Target, iron chaperone (bacterial): MTFDDYLQRIADEKPRERMRNLLLHVQRTFPELKPVIKWNQPMFTDHGTFIIGFSIAKKHIALAPEYVALEAFRDDFLARGYKLTKMLVQIPHTNNVDEALIDRVIAFNINYKKDRDGFWLPSR
Starting binder, a nanobody: QVQLVESGGGLVQAGGSLRLSCTASGRLSDDYDVAWFRQAPGKERDRVSAIDLDDGDTWYHDSVKGRFTISRDNAKNTVYLQMNSLKPEDTAVYYCAAGTGTLFGDEEYYDYWGQGTQVTVSS

Structure prediction before any mutation:
Amino acid sequence: MTFDDYLQRIADEKPRERMRNLLLHVQRTFPELKPVIKWNQPMFTDHGTFIIGFSIAKKHIALAPEYVALEAFRDDFLARGYKLTKMLVQIPHTNNVDEALIDRVIAFNINYKKDRDGFWLPSR
Amino acid sequence: QVQLVESGGGLVQAGGSLRLSCTASGRLSDDYDVAWFRQAPGKERDRVSAIDLDDGDTWYHDSVKGRFTISRDNAKNTVYLQMNSLKPEDTAVYYCAAGTGTLFGDEEYYDYWGQGTQVTVSS
């Protein structure tokens, strides 16, 4: 499954285009990251490690940045009106997708995981 | 409409084994995953394992990796959780859930839920 195949499964045009634009932005900004589909979800990896993943629901786009980055950027996410679950950041479709903040999160994870061998961080 | 029914829970001594079953009443989309969640007393409900129905890829929470094995039998429309080397901290209500896969098992992405089955591990 490619990112285009994934995007075609999103029924509503506006959420689909928001996700398309986000995925394109990440690919263009971080060309060293490898795009992959796992669990029917788009994600980006670096040297065999998970960096960030995305999903979509009826009312939001979700970011999966893993625990360390979620905690490191908690106040930044809350300041944008994003909702936090245990492991996800939810960006309501009514909110702006702050690409600059997402870039900071991705850069943080690239650096944090640069010397790690495991695909995922240890579970908490 | 799909209904999920769990079975196989019970009381077991530490170090023992149990096998949980989750049977679906109808066909699930092949882009779904089936997951086992658990909720211990006073804790939030967490995903412990999942299997992707399309390619059979599996996921395990680190607290159960190496001890639990998720599998499926398509002929019986059933997903199993084999739980070995059980510890008192594995005591929880275990729920089967099915939905469109998420990276970290957030509950709102699961469309169907079973009623839960109690697992109690005594020391």

Every structure and every binding outcome described here was computed by a model; nothing was measured. Residues are numbered sequentially along each chain as shown, not by an antibody numbering scheme.

## Mutant 1: isoleucine at 57, tyrosine at 106

The template was the starting nanobody, and the mutations were isoleucine in place of Asp57 and tyrosine in place of Asp106. With both applied to the binder, binding was predicted to go down, so the template stayed as it was. Asp57 sits in the second CDR loop (CDR2) and Asp106 in the third (CDR3). Both mutations exchanged a small, negatively charged side chain for a larger, uncharged one. The model could not place either the template or the mutant on the target with any certainty, so no contacts were available to explain the drop, and the two mutations could not be told apart.

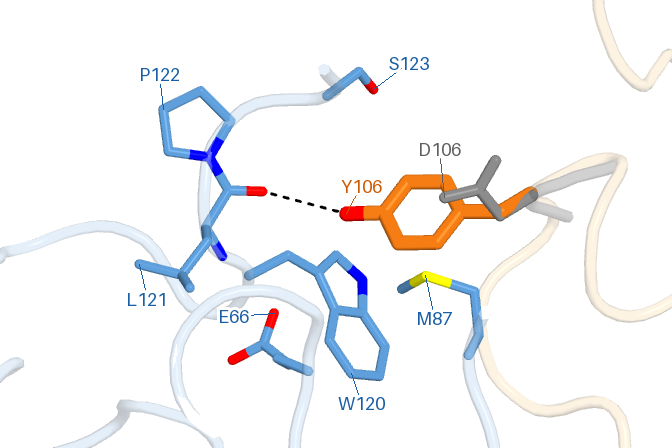
Tyrosine in place of Asp106, with the old side chain in gray, the new one in orange and target residues including Met87, Trp120 and Pro122 in blue; the old binder is laid onto the new pose. Here and below, any dashes link polar atoms that lie close in one sampled model; the text counts only contacts that most of the models share.

## Mutant 2: glycine at 106, arginine at 109

Glycine in place of Asp106 and arginine in place of Tyr109 were tried together, both in CDR3. Regarding the target, this mutant was predicted to be a worse binder than the template, which was still the starting design. Glycine removed the acidic side chain at 106 altogether, while arginine put a long, positively charged group where an aromatic ring had been. Neither the template nor the mutant had a dependable placement, so what the two residues did at the interface remained unknown. The loss belonged to the pair.

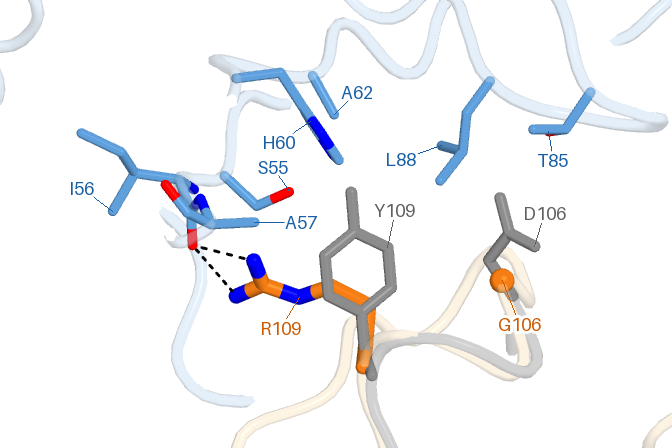
Arginine in place of Tyr109 and glycine in place of Asp106, drawn with target residues including Ile56, His60, Thr85 and Leu88.

## Mutant 3: leucine at 50, leucine at 104

The mutations were leucine in place of Ala50, in CDR2, and leucine in place of Phe104, in CDR3. Together in the binder, they were predicted to weaken binding to the target, and the starting design remained the template. The first made a small nonpolar side chain bulkier; the second kept a nonpolar side chain but gave up its aromatic ring. With no trustworthy pose before or after, the model offered no contacts that could say which change mattered, or why.

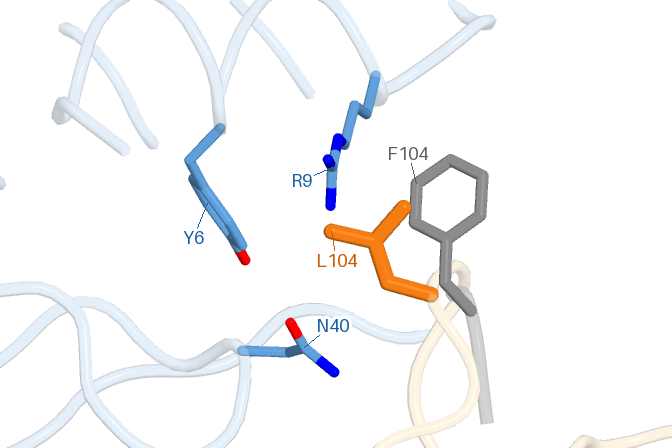
Leucine in place of Phe104, drawn with the target's Tyr6, Arg9 and Asn40; the old binder is laid onto the new pose.

## Mutant 4: methionine at 101, proline at 103

Methionine in place of Gly101 and proline in place of Leu103 were introduced together in CDR3. Introduced into this binder, the pair was predicted to be an improvement for binding, and both mutations were carried into the template. The starting design had shown no reliable contacts at either position. In the mutant, Met101 came lightly against the target's Ile56, and Pro103 lightly against its Gln41. Methionine supplied a nonpolar side chain where glycine had none, which may suit a nonpolar neighbor such as Ile56. Contacts this slight do not fully explain the gain, and the two mutations were not separated.

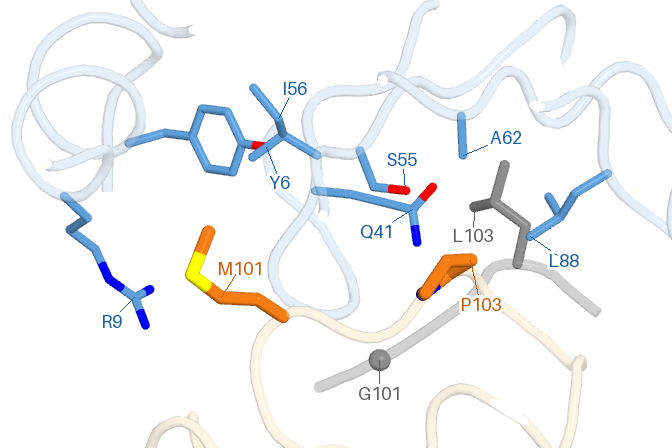
Proline in place of Leu103 and methionine in place of Gly101, drawn with target residues including Gln41, Ser55 and Ile56; the old binder is laid onto the new pose.

## Mutant 5: serine at 106

Here the only mutation was serine in place of Asp106, in CDR3. Relative to the template, it was predicted to make the interaction with the target much weaker, so Asp106 was kept. In the template, the Asp106 side chain hydrogen-bonded to the target's Thr85 and to the backbone of Met87, and it also lay against Leu88. With serine, the model no longer found a dependable placement, and none of these contacts could be relied on. Serine is polar too, but it is shorter and carries no charge, so it probably could not replace what the aspartate did.

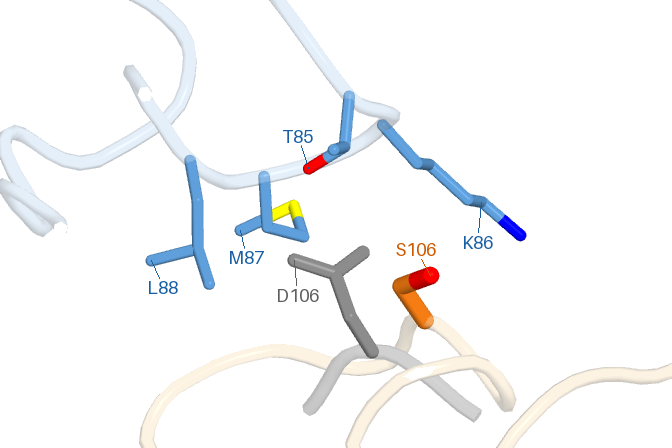
Serine in place of Asp106, drawn with the target's Thr85, Lys86, Met87 and Leu88; the mutant is laid onto the earlier design's pose.

## Mutant 6: tyrosine at 57

The mutation was tyrosine in place of Asp57, in CDR2. If it was applied to the binder, binding was predicted to go down by a large margin, and the template did not change. Asp57 had formed a salt bridge with the target's Lys38, its negative charge paired with the lysine's positive one. Tyrosine brought an aromatic ring but no negative charge, and the confident pose disappeared along with the salt bridge. The likely reason is that Lys38 was left without its charged partner.

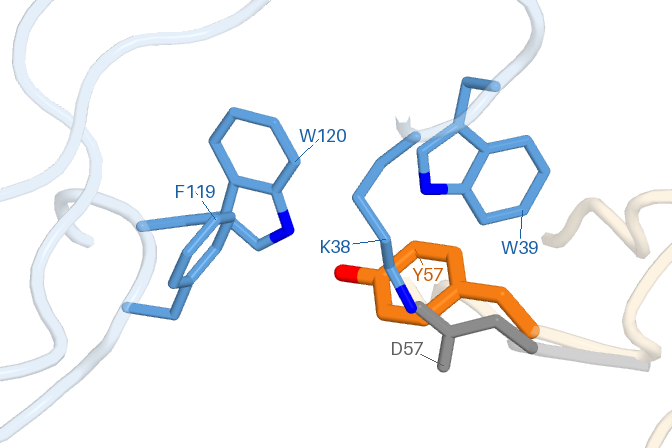
Tyrosine in place of Asp57, drawn with the target's Lys38, Trp39, Phe119 and Trp120; the mutant is laid onto the earlier design's pose.

## Mutant 7: threonine at 57

Threonine in place of Asp57 tested the same CDR2 position with a small polar side chain. Regarding the target, this mutant was predicted to be a far worse binder than the template, which kept its aspartate. The salt bridge between Asp57 and the target's Lys38 was lost again, and the model had no firm placement for the mutant. Threonine is close to aspartate in size but uncharged, so the missing negative charge seems a better explanation than a change in bulk.

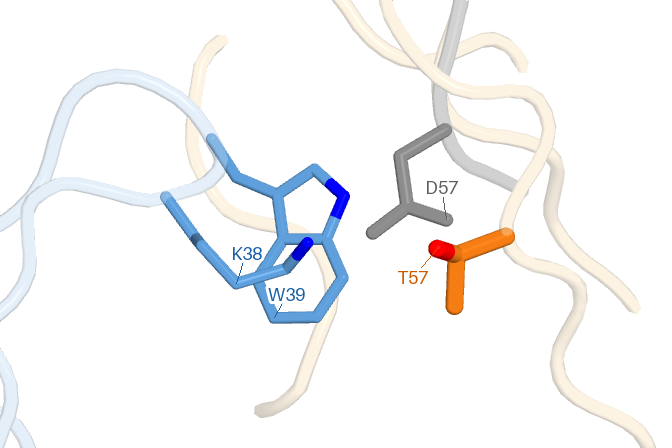
Threonine in place of Asp57, drawn with the target's Lys38 and Trp39.

## Mutant 8: arginine at 58

The mutation was arginine in place of Thr58, the next residue along CDR2. In this binder, it was predicted to leave binding to the target about as it was, and the template kept threonine. Thr58 had made only a light contact with the target's Trp39, and Arg58 did the same. Although arginine is much longer and positively charged, it gained no new partner in the model, which fits the flat result.

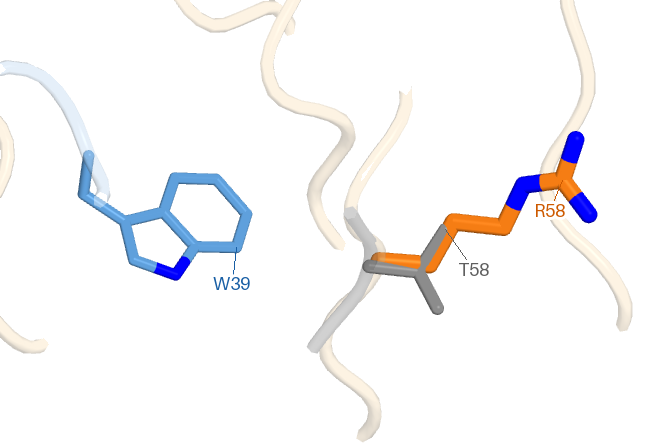
Arginine in place of Thr58, drawn with the target's Trp39.

## Mutant 9: glutamate at 57

Glutamate in place of Asp57 returned to the CDR2 position facing the target's Lys38. Introduced into this binder, it was predicted to be an improvement for binding, and Glu57 joined the template. Asp57 had held a salt bridge with Lys38. Glu57 kept that salt bridge and also lay against the target's Trp39. Glutamate has the same charge as aspartate on a slightly longer side chain, and the extra length probably allowed it to reach both residues.

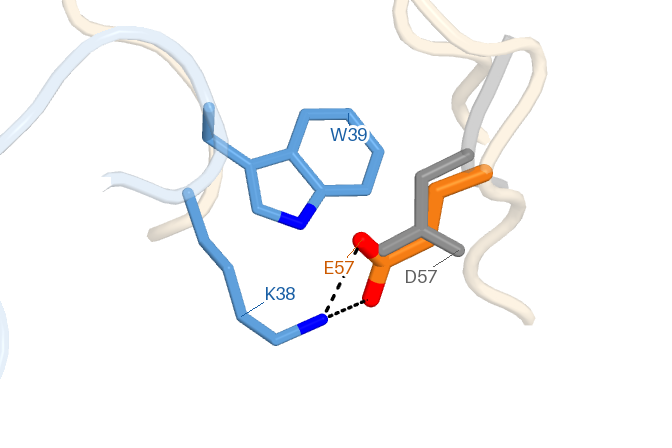
Glutamate in place of Asp57, drawn with the target's Lys38 and Trp39.

## Mutant 10: leucine at 30, tryptophan at 33

Leucine in place of Asp30 and tryptophan in place of Asp33 were made together in the first CDR loop (CDR1). Relative to the template, they were predicted to make the interaction with the target much weaker, so both aspartates stayed. Asp30 had lightly touched the target's Asn40, and Asp33 had rested against Trp39. The mutant had no dependable pose, so neither contact could be confirmed. Tryptophan is far larger than aspartate and may have been too bulky for its place, but the pair was not separated, and leucine at 30 may have contributed.

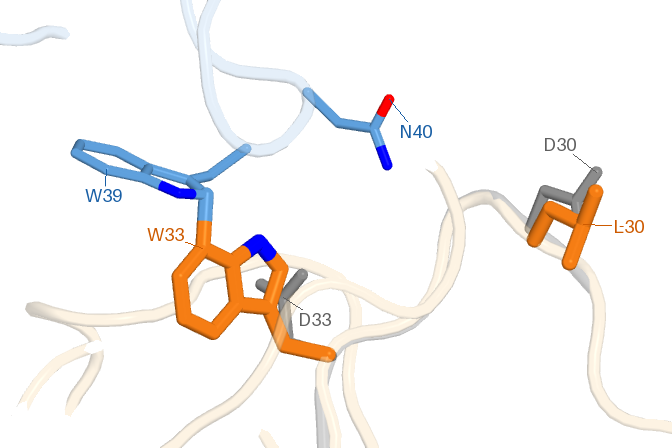
Tryptophan in place of Asp33 and leucine in place of Asp30, drawn with the target's Trp39 and Asn40.

## Mutant 11: serine at 54, phenylalanine at 102

The mutations were serine in place of Asp54, in CDR2, and phenylalanine in place of Thr102, in CDR3. With both applied to the binder, binding was predicted to go up by a large margin, and both entered the template. Asp54 had made no lasting contact with the target, while Ser54 lightly touched Asn40. Thr102 had only grazed the target's Gln41, whereas Phe102 lay against both Trp39 and Trp120. An aromatic side chain meeting two tryptophans is a plausible source of the gain, though the shared result does not prove it.

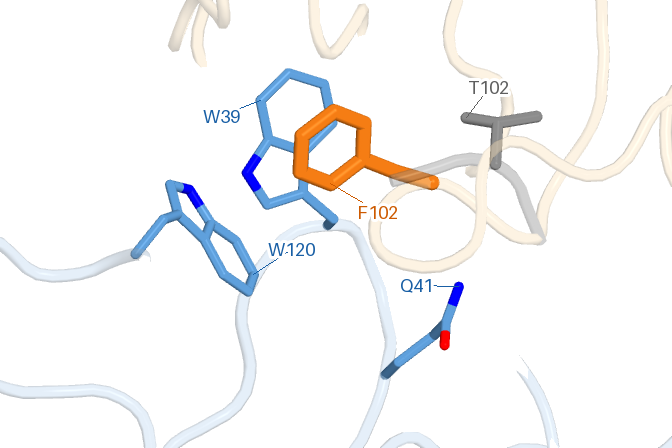
Phenylalanine in place of Thr102, drawn with the target's Trp39, Gln41 and Trp120.

## Mutant 12: valine at 102, leucine at 109

Valine in place of Phe102 and leucine in place of Tyr109 were combined in CDR3. Regarding the target, this mutant was predicted to be a far worse binder than the template, which kept both aromatic residues. Phe102 had lain against the target's Trp39 and Trp120, but Val102 held no lasting contact. Tyr109 had hydrogen-bonded to His60 and Gln90 while lying against His60 and Leu88; Leu109 kept only the contact with Leu88. Both positions lost interactions, so this mutant alone could not show how the damage was divided.

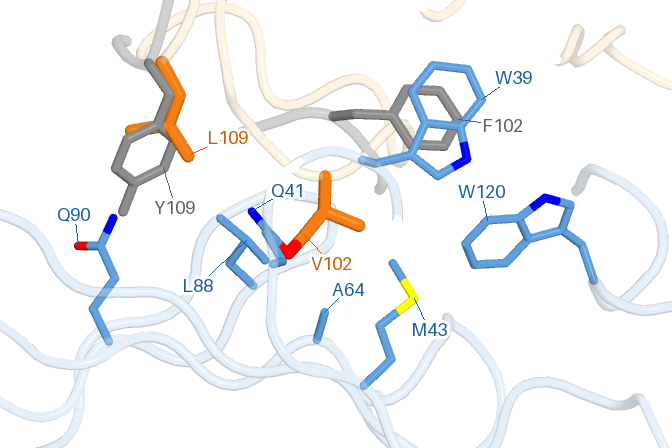
Leucine in place of Tyr109 and valine in place of Phe102, drawn with target residues including Trp39, Leu88, Gln90 and Trp120.

## Mutant 13: methionine at 102

Methionine in place of Phe102 was a single mutation in CDR3. In this binder, it was predicted to weaken binding to the target, and phenylalanine stayed in the template. Phe102 had been in contact with the target's Trp39 and Trp120. Met102 lay against Ser55 instead, and the neighboring Met101 lost its own contact with Ser55. Methionine is nonpolar but not aromatic, so it was probably a poorer match for the two tryptophans.

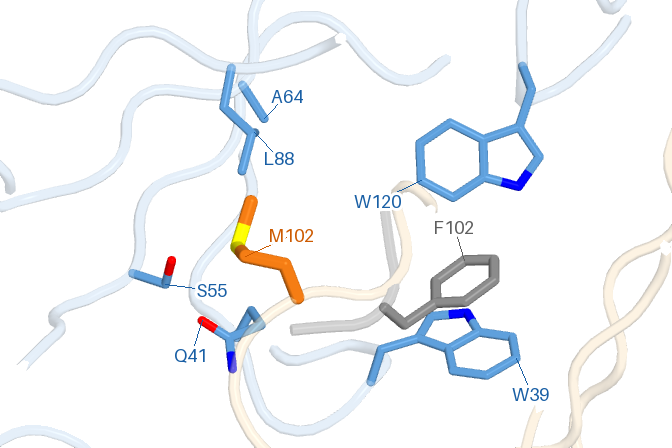
Methionine in place of Phe102, drawn with target residues including Trp39, Ser55 and Trp120.

## Mutant 14: isoleucine at 104, tyrosine at 106

The mutations were isoleucine in place of Phe104 and tyrosine in place of Asp106, both in CDR3. Introduced into this binder, the pair was predicted to be a large setback for binding, and the template was unchanged. Phe104 had lain against the target's Ala64 and Leu88. The Asp106 side chain had hydrogen-bonded to Thr85 and to the backbone of Lys86. The mutant had no reliable pose in which to look for replacements. Losing the acidic group at 106 probably hurt, but the effect of isoleucine at 104 could not be isolated.

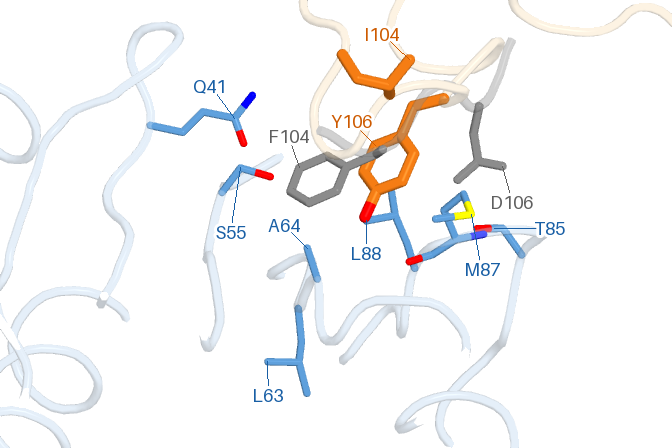
Isoleucine in place of Phe104 and tyrosine in place of Asp106, drawn with target residues including Ala64, Thr85, Met87 and Leu88; the mutant is laid onto the earlier design's pose.

## Mutant 15: alanine at 33

Alanine in place of Asp33 was a single mutation in CDR1. Relative to the template, it was predicted to make the interaction with the target stronger, and Ala33 was carried forward. Asp33 had lain against the target's Trp39, and Ala33 did so too. Elsewhere, Phe102 gave up its contact with Trp120, so the gain did not come from a longer list of contacts. A small, nonpolar side chain may simply suit the face of a tryptophan better than a charged one does.

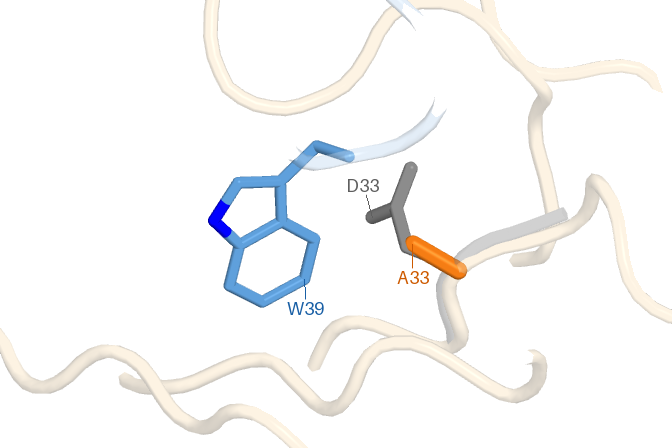
Alanine in place of Asp33, drawn with the target's Trp39.

## Mutant 16: valine at 102

Valine in place of Phe102 was now tried alone, on the template containing Ala33. If it was applied to the binder, binding was predicted to stay about flat, and phenylalanine was kept. In this template, Phe102 made only a light contact with the target's Gln41. Val102 lay against Trp39, and its backbone hydrogen-bonded to Gln41. With Phe102 contributing so little here, there was probably little for valine to lose, although its added contacts brought no predicted gain either.

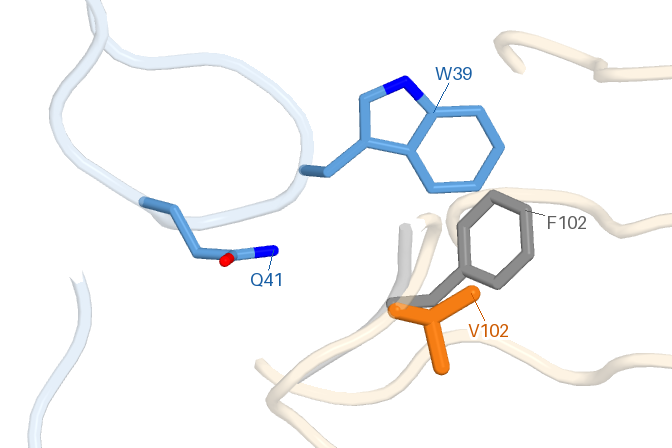
Valine in place of Phe102, drawn with the target's Trp39 and Gln41.

## Mutant 17: asparagine at 31, aspartate at 105

Asparagine in place of Asp31, in CDR1, was paired with aspartate in place of Gly105, in CDR3. Regarding the target, this mutant was predicted to be a worse binder than the template, which kept its original residues. The backbone of Asp31 had hydrogen-bonded to the target's Asn40; Asn31 lay against Asn40 instead. Gly105 had lightly touched Leu88, while Asp105 lightly touched Lys86 and Met87. Elsewhere, the backbone of Thr100 gained a hydrogen bond to Asn40, and Asp106 came to rest against Lys86. The contacts do not explain the loss, and neither mutation could be singled out.

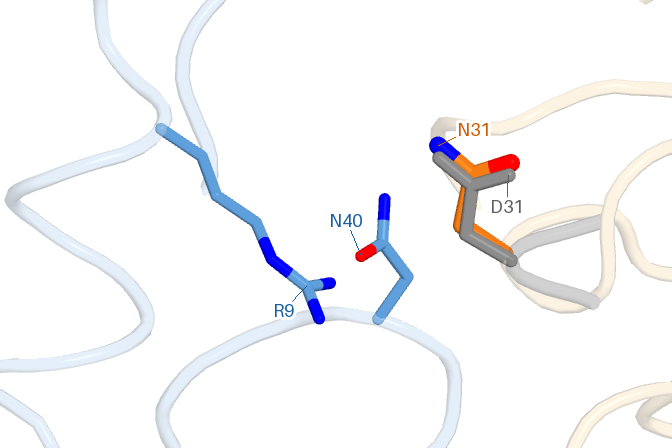
Asparagine in place of Asp31, drawn with the target's Arg9 and Asn40.

## Mutant 18: leucine at 109

Leucine in place of Tyr109 was tested on its own in CDR3. In this binder, it was predicted to weaken binding to the target severely, and tyrosine stayed. Tyr109 had hydrogen-bonded to the target's His60 and Gln90 and lain against His60 and Leu88. Leu109 kept only the contact with Leu88, and the neighboring Glu108 lost its hydrogen bond to Gln90. Leucine is nonpolar and cannot make a side-chain hydrogen bond, which probably accounts for much of the loss.

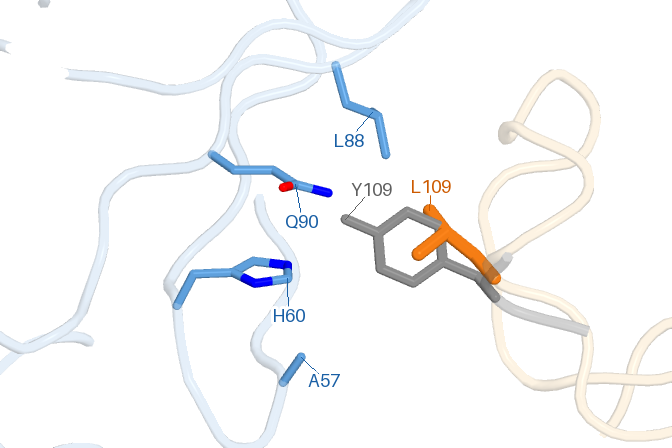
Leucine in place of Tyr109, drawn with the target's Ala57, His60, Leu88 and Gln90.

## The best design

The best design was the template formed when alanine replaced Asp33. It also carried Ser54, Glu57, Met101, Phe102 and Pro103, and was predicted to bind far better than the starting nanobody.

Best binder: QVQLVESGGGLVQAGGSLRLSCTASGRLSDDYAVAWFRQAPGKERDRVSAIDLSDGETWYHDSVKGRFTISRDNAKNTVYLQMNSLKPEDTAVYYCAAGTMFPFGDEEYYDYWGQGTQVTVSS

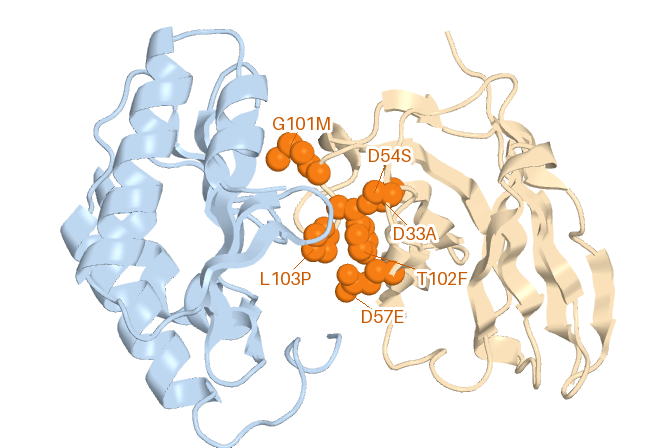
The whole final complex, with the target in pale blue, the binder in pale orange and the side chains that differ from the start as orange spheres.

## What this target wants from a binder

The predictions favor an acidic side chain at binder position 57, facing the target's Lys38. Glutamate did better than aspartate, while threonine and tyrosine each lost heavily. Position 106 also favors aspartate, which reaches Thr85 and the nearby backbone. Serine alone was much worse there, and the pairs containing glycine or tyrosine lost as well.

At position 109, the predictions favor tyrosine, which combines an aromatic ring with hydrogen bonds to His60 and Gln90. Leucine kept only part of that role and was much worse by itself. Arginine also lost, though only in a pair.

Around Trp39, a small nonpolar residue at position 33 looks best. Alanine improved on aspartate, and tryptophan failed alongside another mutation. Position 102 depends on its surroundings: phenylalanine was favored over methionine before Ala33 arrived, but was no better than valine afterwards. Phe104 is worth keeping, since both replacements lost, though neither was tested alone. Met101 with Pro103, and Ser54 with Phe102, are best treated as pairs. Position 58 appears tolerant.

In short, the predictions favor negative charge opposite Lys38, nonpolar or aromatic surface around Trp39 and Trp120, and hydrogen-bonding side chains near Thr85, His60 and Gln90. They advise against removing the acids at 57 and 106 or the tyrosine at 109.